# Editing a nanobody against an antibiotic biosynthesis monooxygenase

The target is antibiotic biosynthesis monooxygenase from an Acidimicrobiaceae bacterium.

Target sequence: MQLIYFETVRDSHDNDDLHATAVADMRVLAEETDGFVQWRDRDEGLTYWGVVIFENEEAAVRWSTHPDHARIHNLAEGGLYASIRTIAFDSVRDKSYRDGA

Starting nanobody, numbered sequentially along the chain: EVQLVESGGGLVQAGGSLRLFCAASGFTVSAYWTAWLRQAPGKRREWVALIFPSGRIGYADSVKDRFTISRDNAKNTVSLQMNSLKPEDTAIYFCARDNDTGTLLWGQGTQVTVSS

Co-folded model of the target and the binder:
Amino acid sequence: MQLIYFETVRDSHDNDDLHATAVADMRVLAEETDGFVQWRDRDEGLTYWGVVIFENEEAAVRWSTHPDHARIHNLAEGGLYASIRTIAFDSVRDKSYRDGA
Amino acid sequence: EVQLVESGGGLVQAGGSLRLFCAASGFTVSAYWTAWLRQAPGKRREWVALIFPSGRIGYADSVKDRFTISRDNAKNTVSLQMNSLKPEDTAIYFCARDNDTGTLLWGQGTQVTVSS
């Protein structure tokens, strides 16, 4: 599995709606990508962060290189984000207590 | 050739309304996100409204509930209905689209002036 950690930081609440709209579009795009597993996120005011999990790197790359996703960086030109950070992780172990897997 | 041409700007009284139009050529407006941005004298450009290919729409908080972005796929246009205008809305308004190279494609801009 591959997990993508993502974080955005904004300087003000001037664009809360624009941010929420961009996140919603990215989440739908991820959910429609073959190999999507999970999306979990947290809104901490001006810091928004989360994780998205894909079955493998190929699926994660299909999402991250999709034209709609790759163009989100252009939102920074209007001052939407002070910073954007992403980190990709590969799973080493995958265990579930209740599933016994 | 890909082009964006803004129109509909002008002088309007505070409390009035104005509708801006962005005519697109060389591409289908529903295939790209399109936005209105504005720049007031001495200020940085700021986002006003955004419409995604999905039809999702977002607004800057300062214009939310007063401005409406819409897309007409048959006319290949994006428009901005501006109601309850304030002197603070005075700016050059630009229509913009994402660019495949990671930058924005801009129109020439249209001046909106709101008198008190």

All structures and binding outcomes here are computed predictions, not measurements.

## 1. F52->I, I57->T and D98->Y

The nanobody edits F52->I and I57->T in CDR2, with D98->Y in CDR3, are predicted to diminish binding. In the parent, F52 rests against target T21, A22, D25 and I72, the I57 backbone hydrogen-bonds to target T21, and D98 forms a salt bridge with target R71. Tyrosine cannot supply that charge, but the variant has no reliable placement and no single edit can be blamed.

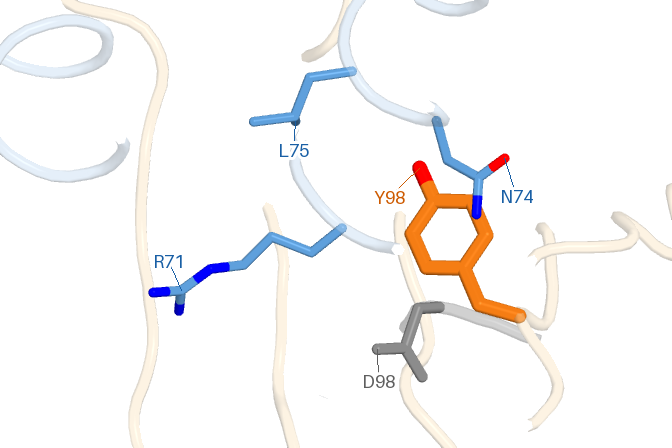
D98->Y near target R71, N74 and L75, with the old side chain gray, the new one orange and target residues blue. Each close-up shows one of several predicted models, with close polar atoms joined by dashes; the text counts only contacts that most of the models share.

## 2. D98->E

With D98->E alone, computed binding goes down. Glutamate keeps the charge that pairs with target R71 but adds a methylene, and the complex becomes uncertain. The extra reach may fit poorly in this parent.

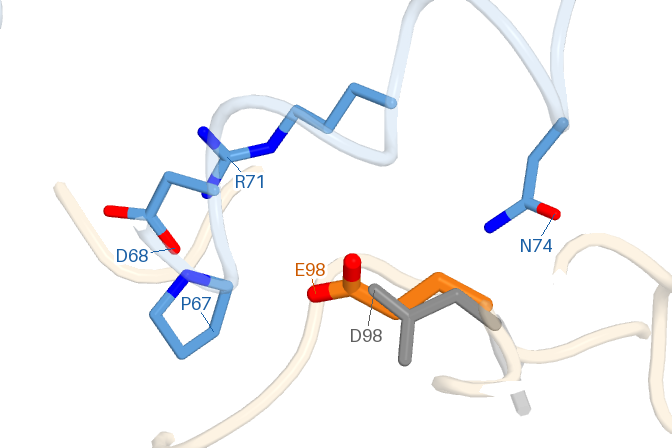
D98->E beside target P67, D68, R71 and N74.

## 3. I57->T and G102->F

Combining I57->T with G102->F in CDR3 ranks worse. Threonine could in principle keep the backbone bond to target T21, while phenylalanine adds a ring where glycine only grazes target N74 and E77. Without a dependable pose, the cause stays open.

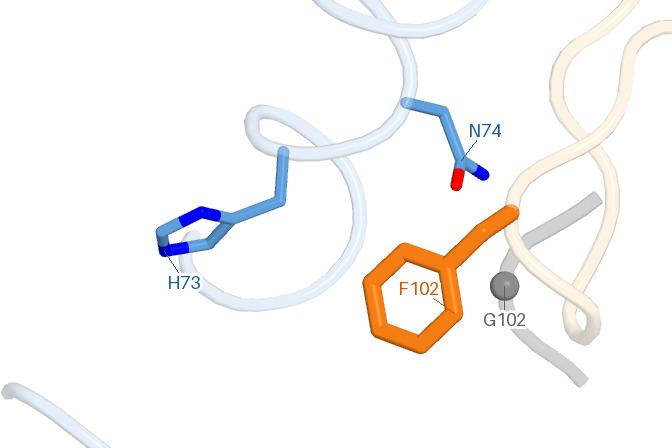
G102->F near target H73 and N74.

## 4. F52->V and D98->Y

The modelled interaction gets weaker with F52->V and D98->Y. Valine shrinks the side chain lying between two target helices, and tyrosine again removes the charge facing target R71. Either could explain why the variant finds no clear position.

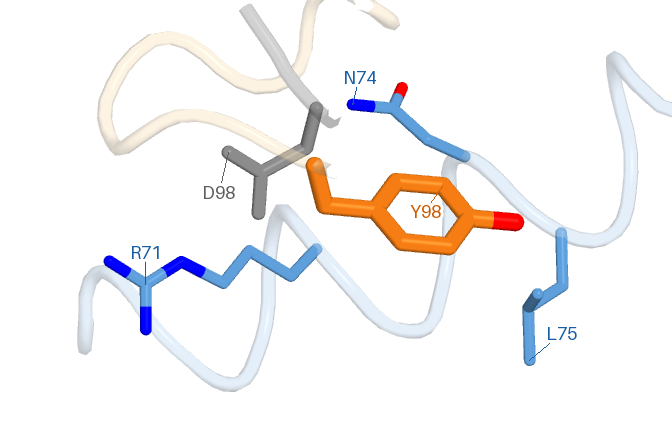
D98->Y with target R71, N74 and L75.

## 5. F52->N and Y59->D

A variant carrying F52->N and Y59->D, both in CDR2, is predicted to bind more weakly. Asparagine gives up the ring's nonpolar surface. The parent's Y59 backbone bonds to target D17, so aspartate here might bring like charges together. Both explanations are tentative, since the docking is unresolved.

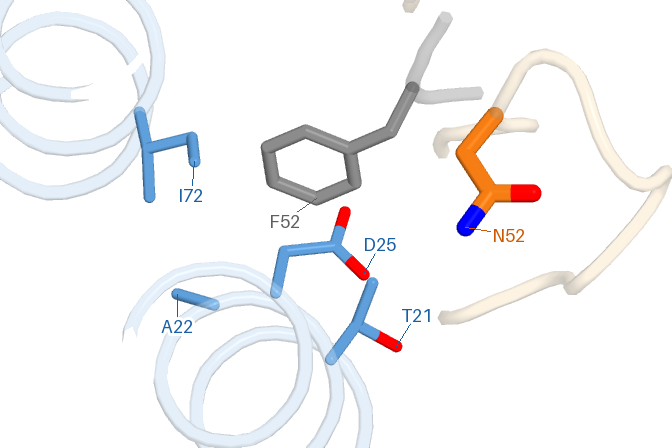
F52->N among target T21, A22, D25 and I72.

## 6. G58->Y

G58->Y in CDR2 is predicted to boost binding. Glycine scarcely reaches the target, whereas tyrosine lies against target N15, D17 and L18 and hydrogen-bonds to N15, apparently filling unused space.

Elsewhere, nanobody L37 meets target G78, and nanobody R44 bonds to the backbone of target G79 and Y81. Nanobody Y32 leaves target R71, and F52 leaves target T21 and A22. This variant becomes the parent.

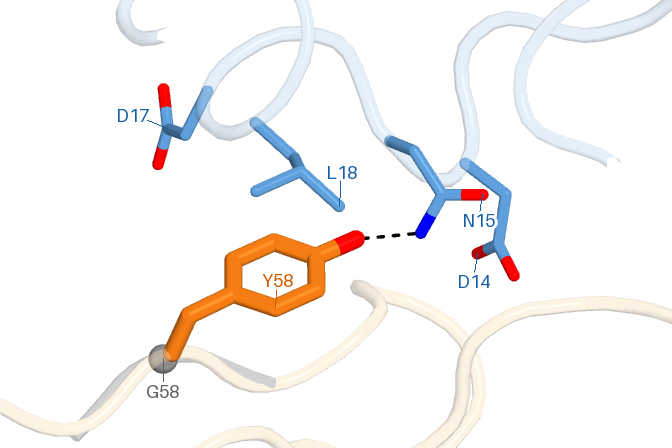
G58->Y near target D14, N15, D17 and L18, with the old binder laid onto the new pose.

## 7. W33->N and D98->E

W33->N in CDR1, together with D98->E, ranks far better. The bulky tryptophan lies against target R71 and L75, while asparagine only brushes R71. E98 keeps the salt bridge to R71 and also reaches target N74. Nanobody F52 gains contact with target R71, and nanobody R45 with target G78.

Glutamate alone ranks worse in variant 2, so its value may depend on Y58 or on room freed at position 33. Both edits are carried forward.

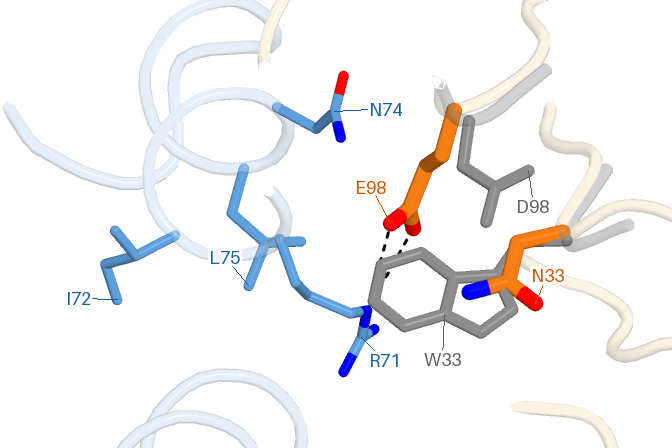
D98->E and W33->N around target R71, I72, N74 and L75.

## 8. F52->L, Y58->G and Y59->F

Computed binding goes down sharply with F52->L, Y58->G and Y59->F. In this parent, F52 leans on target R71, and Y58 touches target D17 and hydrogen-bonds to target T21. Y59 has no lasting contact. The variant cannot be placed with confidence, plausibly because both contacting rings are gone.

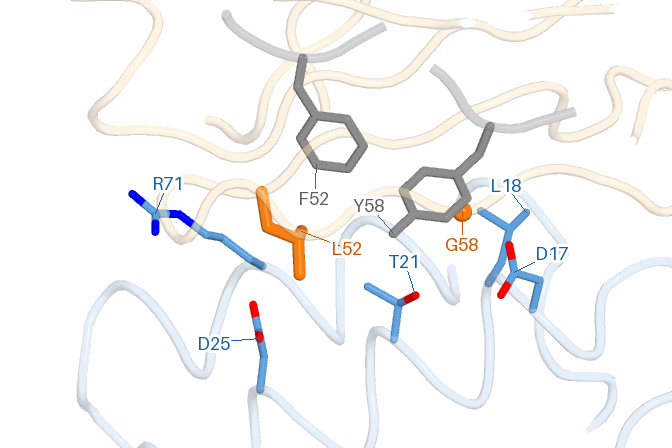
Y58->G and F52->L near target D17, L18, T21, D25 and R71.

## 9. F52->L and Y58->G

F52->L and Y58->G without the third edit also rank far worse. The same rings are removed from target R71, D17 and T21, and the pose is again uncertain. The loss therefore does not require Y59->F.

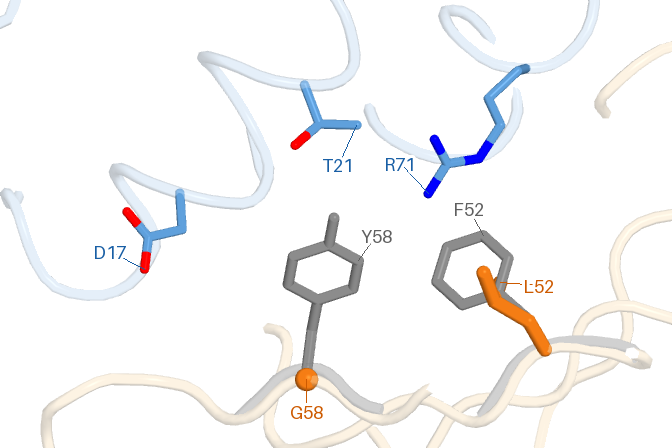
Y58->G and F52->L near target D17, T21 and R71, with the variant laid onto the earlier design's pose.

## 10. E98->D, D100->E and T101->E

The CDR3 edits E98->D, D100->E and T101->E are predicted to diminish binding. D98 loses the salt bridge to target R71 and only skims target N74. E100 settles against target P67, and position 101 stays marginal beside target A70. The shorter reach at 98 is a likely cause, and extra acid nearby does not compensate.

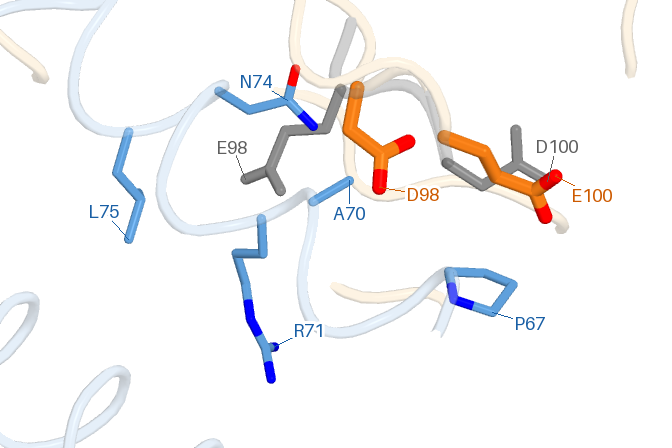
E98->D and D100->E with target P67, A70, R71, N74 and L75.

## 11. F52->L, P53->V and Y58->G

With F52->L, P53->V and Y58->G, the modelled interaction gets stronger. The nanobody shifts: L52 sits against target T21 and D25, where F52 met target R71, and G58 gives up the tyrosine's hold on target D17 and T21. In CDR1, the A31 backbone bonds to target R71, while N33 bonds to that arginine's backbone and touches target L75. The contacts of nanobody L37 and R44 are lost.

Only P53->V separates this variant from variant 9, so it accounts for the rescue. Yet V53 merely grazes target D68 and R71. Replacing the rigid proline may let CDR2 adopt a shape that suits the other edits. This variant is the new parent.

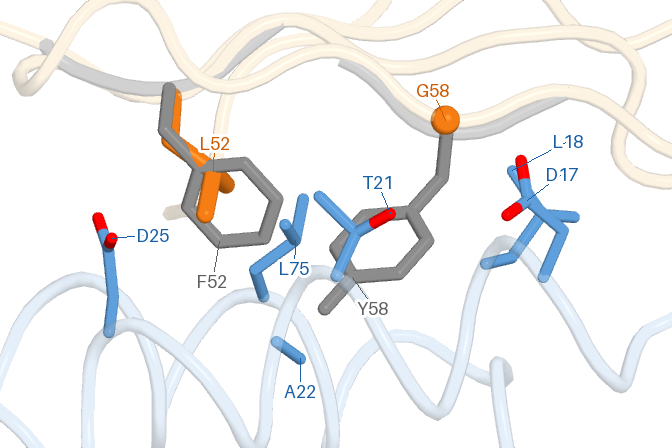
Y58->G and F52->L near target D17, L18, T21, A22, D25 and L75, with the old binder laid onto the new pose.

## 12. L52->H

L52->H is predicted to bind far more weakly. Histidine abandons target T21 and D25 and hardly meets target R71. The pose shifts, restoring the contacts of nanobody L37 and R44 but breaking the CDR1 hydrogen bonds to R71. A polar ring seems a poor substitute for leucine's nonpolar fit.

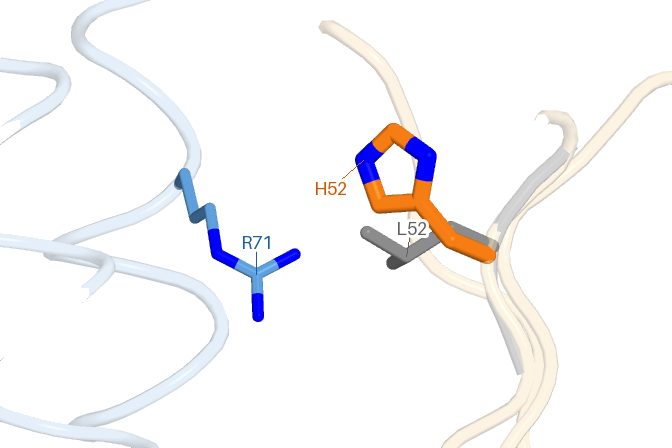
L52->H near target R71, with the old binder laid onto the new pose.

## 13. R56->P, Y59->L and T103->I

R56->P and Y59->L in CDR2, plus T103->I in CDR3, rank far worse. The parent's R56 lies along target T21 and A24 and forms a salt bridge with target D25. The Y59 backbone bonds to target D17, and T103 is peripheral, near target G78. Proline removes the charge and constrains the loop, making it a suspect, but the edits are not separated and no trustworthy pose emerges.

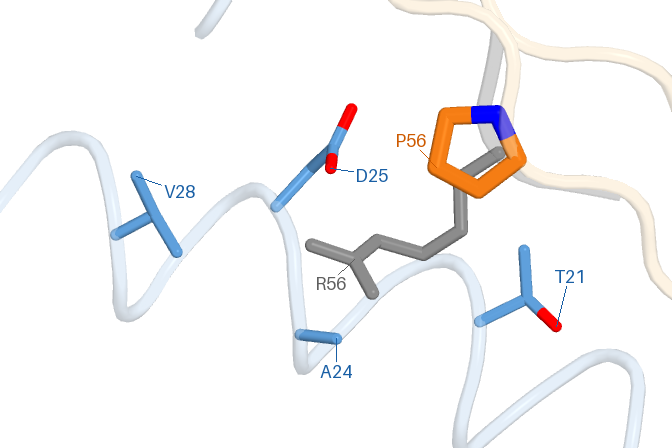
R56->P near target T21, A24, D25 and V28, with the variant laid onto the earlier design's pose.

## 14. I57->L

After I57->L, computed binding goes down steeply. I57 has only faint contact with target D17 and T21, yet its isomer leaves the complex ill-defined. The contacts do not explain this, though isoleucine's branching near the backbone may support CDR2.

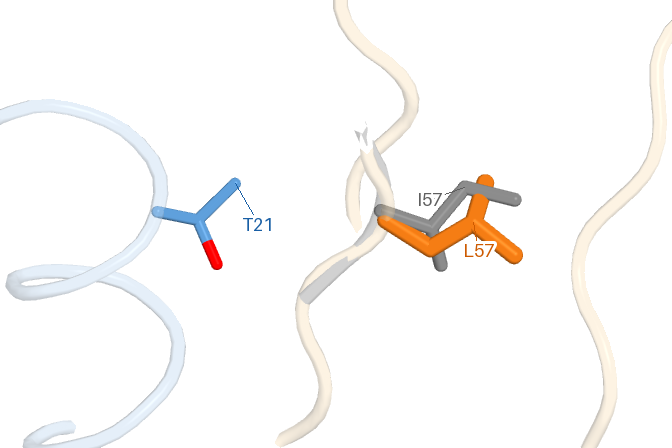
I57->L beside target T21, with the variant laid onto the earlier design's pose.

## 15. G102->Y

The G102->Y variant ranks worse. Tyrosine makes contact with target E77, which glycine only approaches along with target G78. The added contact does not account for the decline; CDR3 may need glycine's flexibility.

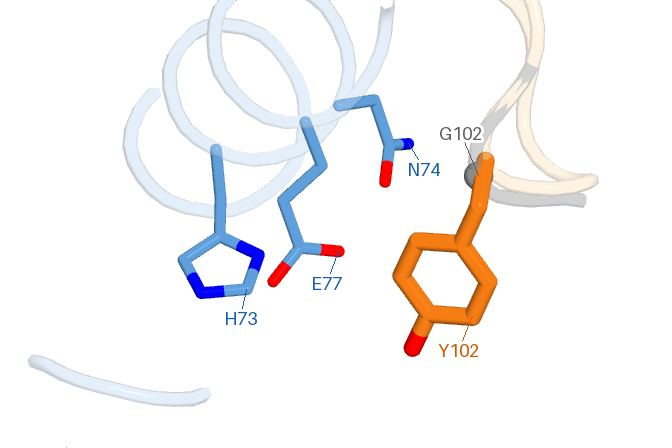
G102->Y with target H73, N74 and E77.

## 16. L104->V

The modelled interaction gets much weaker with L104->V in CDR3. Leucine rests on target G78, which the shorter valine hardly reaches, and the bond from nanobody A31 to target R71 disappears too. Leucine probably steadies the whole pose by covering the helix surface that glycine leaves exposed.

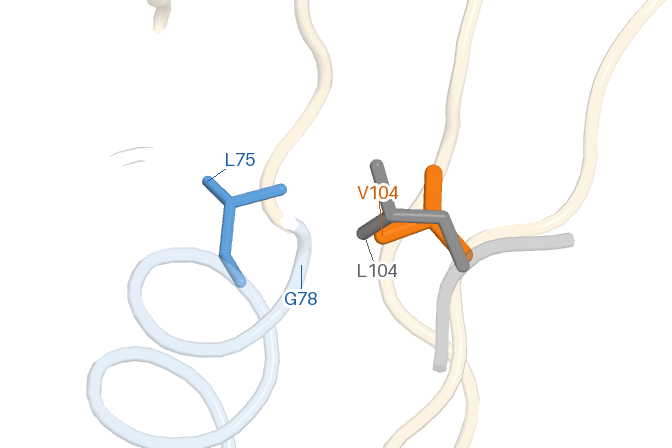
L104->V beside target L75 and G78.

## What the predictions favor

Variant 11 is the best overall, ranking far better than the start with a confidently predicted interface. It carries W33->N, F52->L, P53->V and D98->E, with position 58 back to glycine.

Final sequence: EVQLVESGGGLVQAGGSLRLFCAASGFTVSAYNTAWLRQAPGKRREWVALILVSGRIGYADSVKDRFTISRDNAKNTVSLQMNSLKPEDTAIYFCARENDTGTLLWGQGTQVTVSS

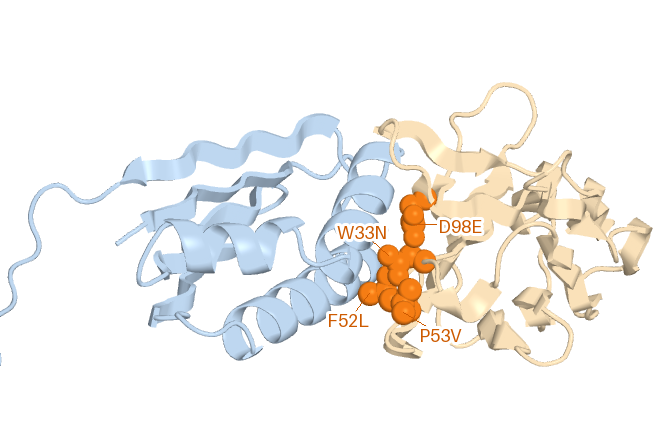
The whole final complex, with the target pale blue, the binder pale orange and side chains that differ from the start as orange spheres.

On the target helix bearing T21 and D25, the predictions favor nonpolar side chains with polar partners alongside. Nanobody L50 and L52 cover target L18, T21 and D25, while S54 hydrogen-bonds to D25 and R56 pairs with its charge. Nearby, nanobody Y59 and K64 engage target D17, and D61 and S62 engage target D14.

Around target R71, N74 and L75, they favor a small polar residue at nanobody position 33 together with glutamate at 98, plus a backbone bond from A31. Toward the helix end, nanobody L104 supplies the reach to target G78, and framework W47 covers target L75, G79 and L80.

In this pose, the predictions argue against histidine at nanobody position 52, leucine at 57, tyrosine at 102 and a shorter side chain at 104. They also favor keeping linked edits together: leucine at 52 with glycine at 58 ranks well with valine at 53, and poorly with proline.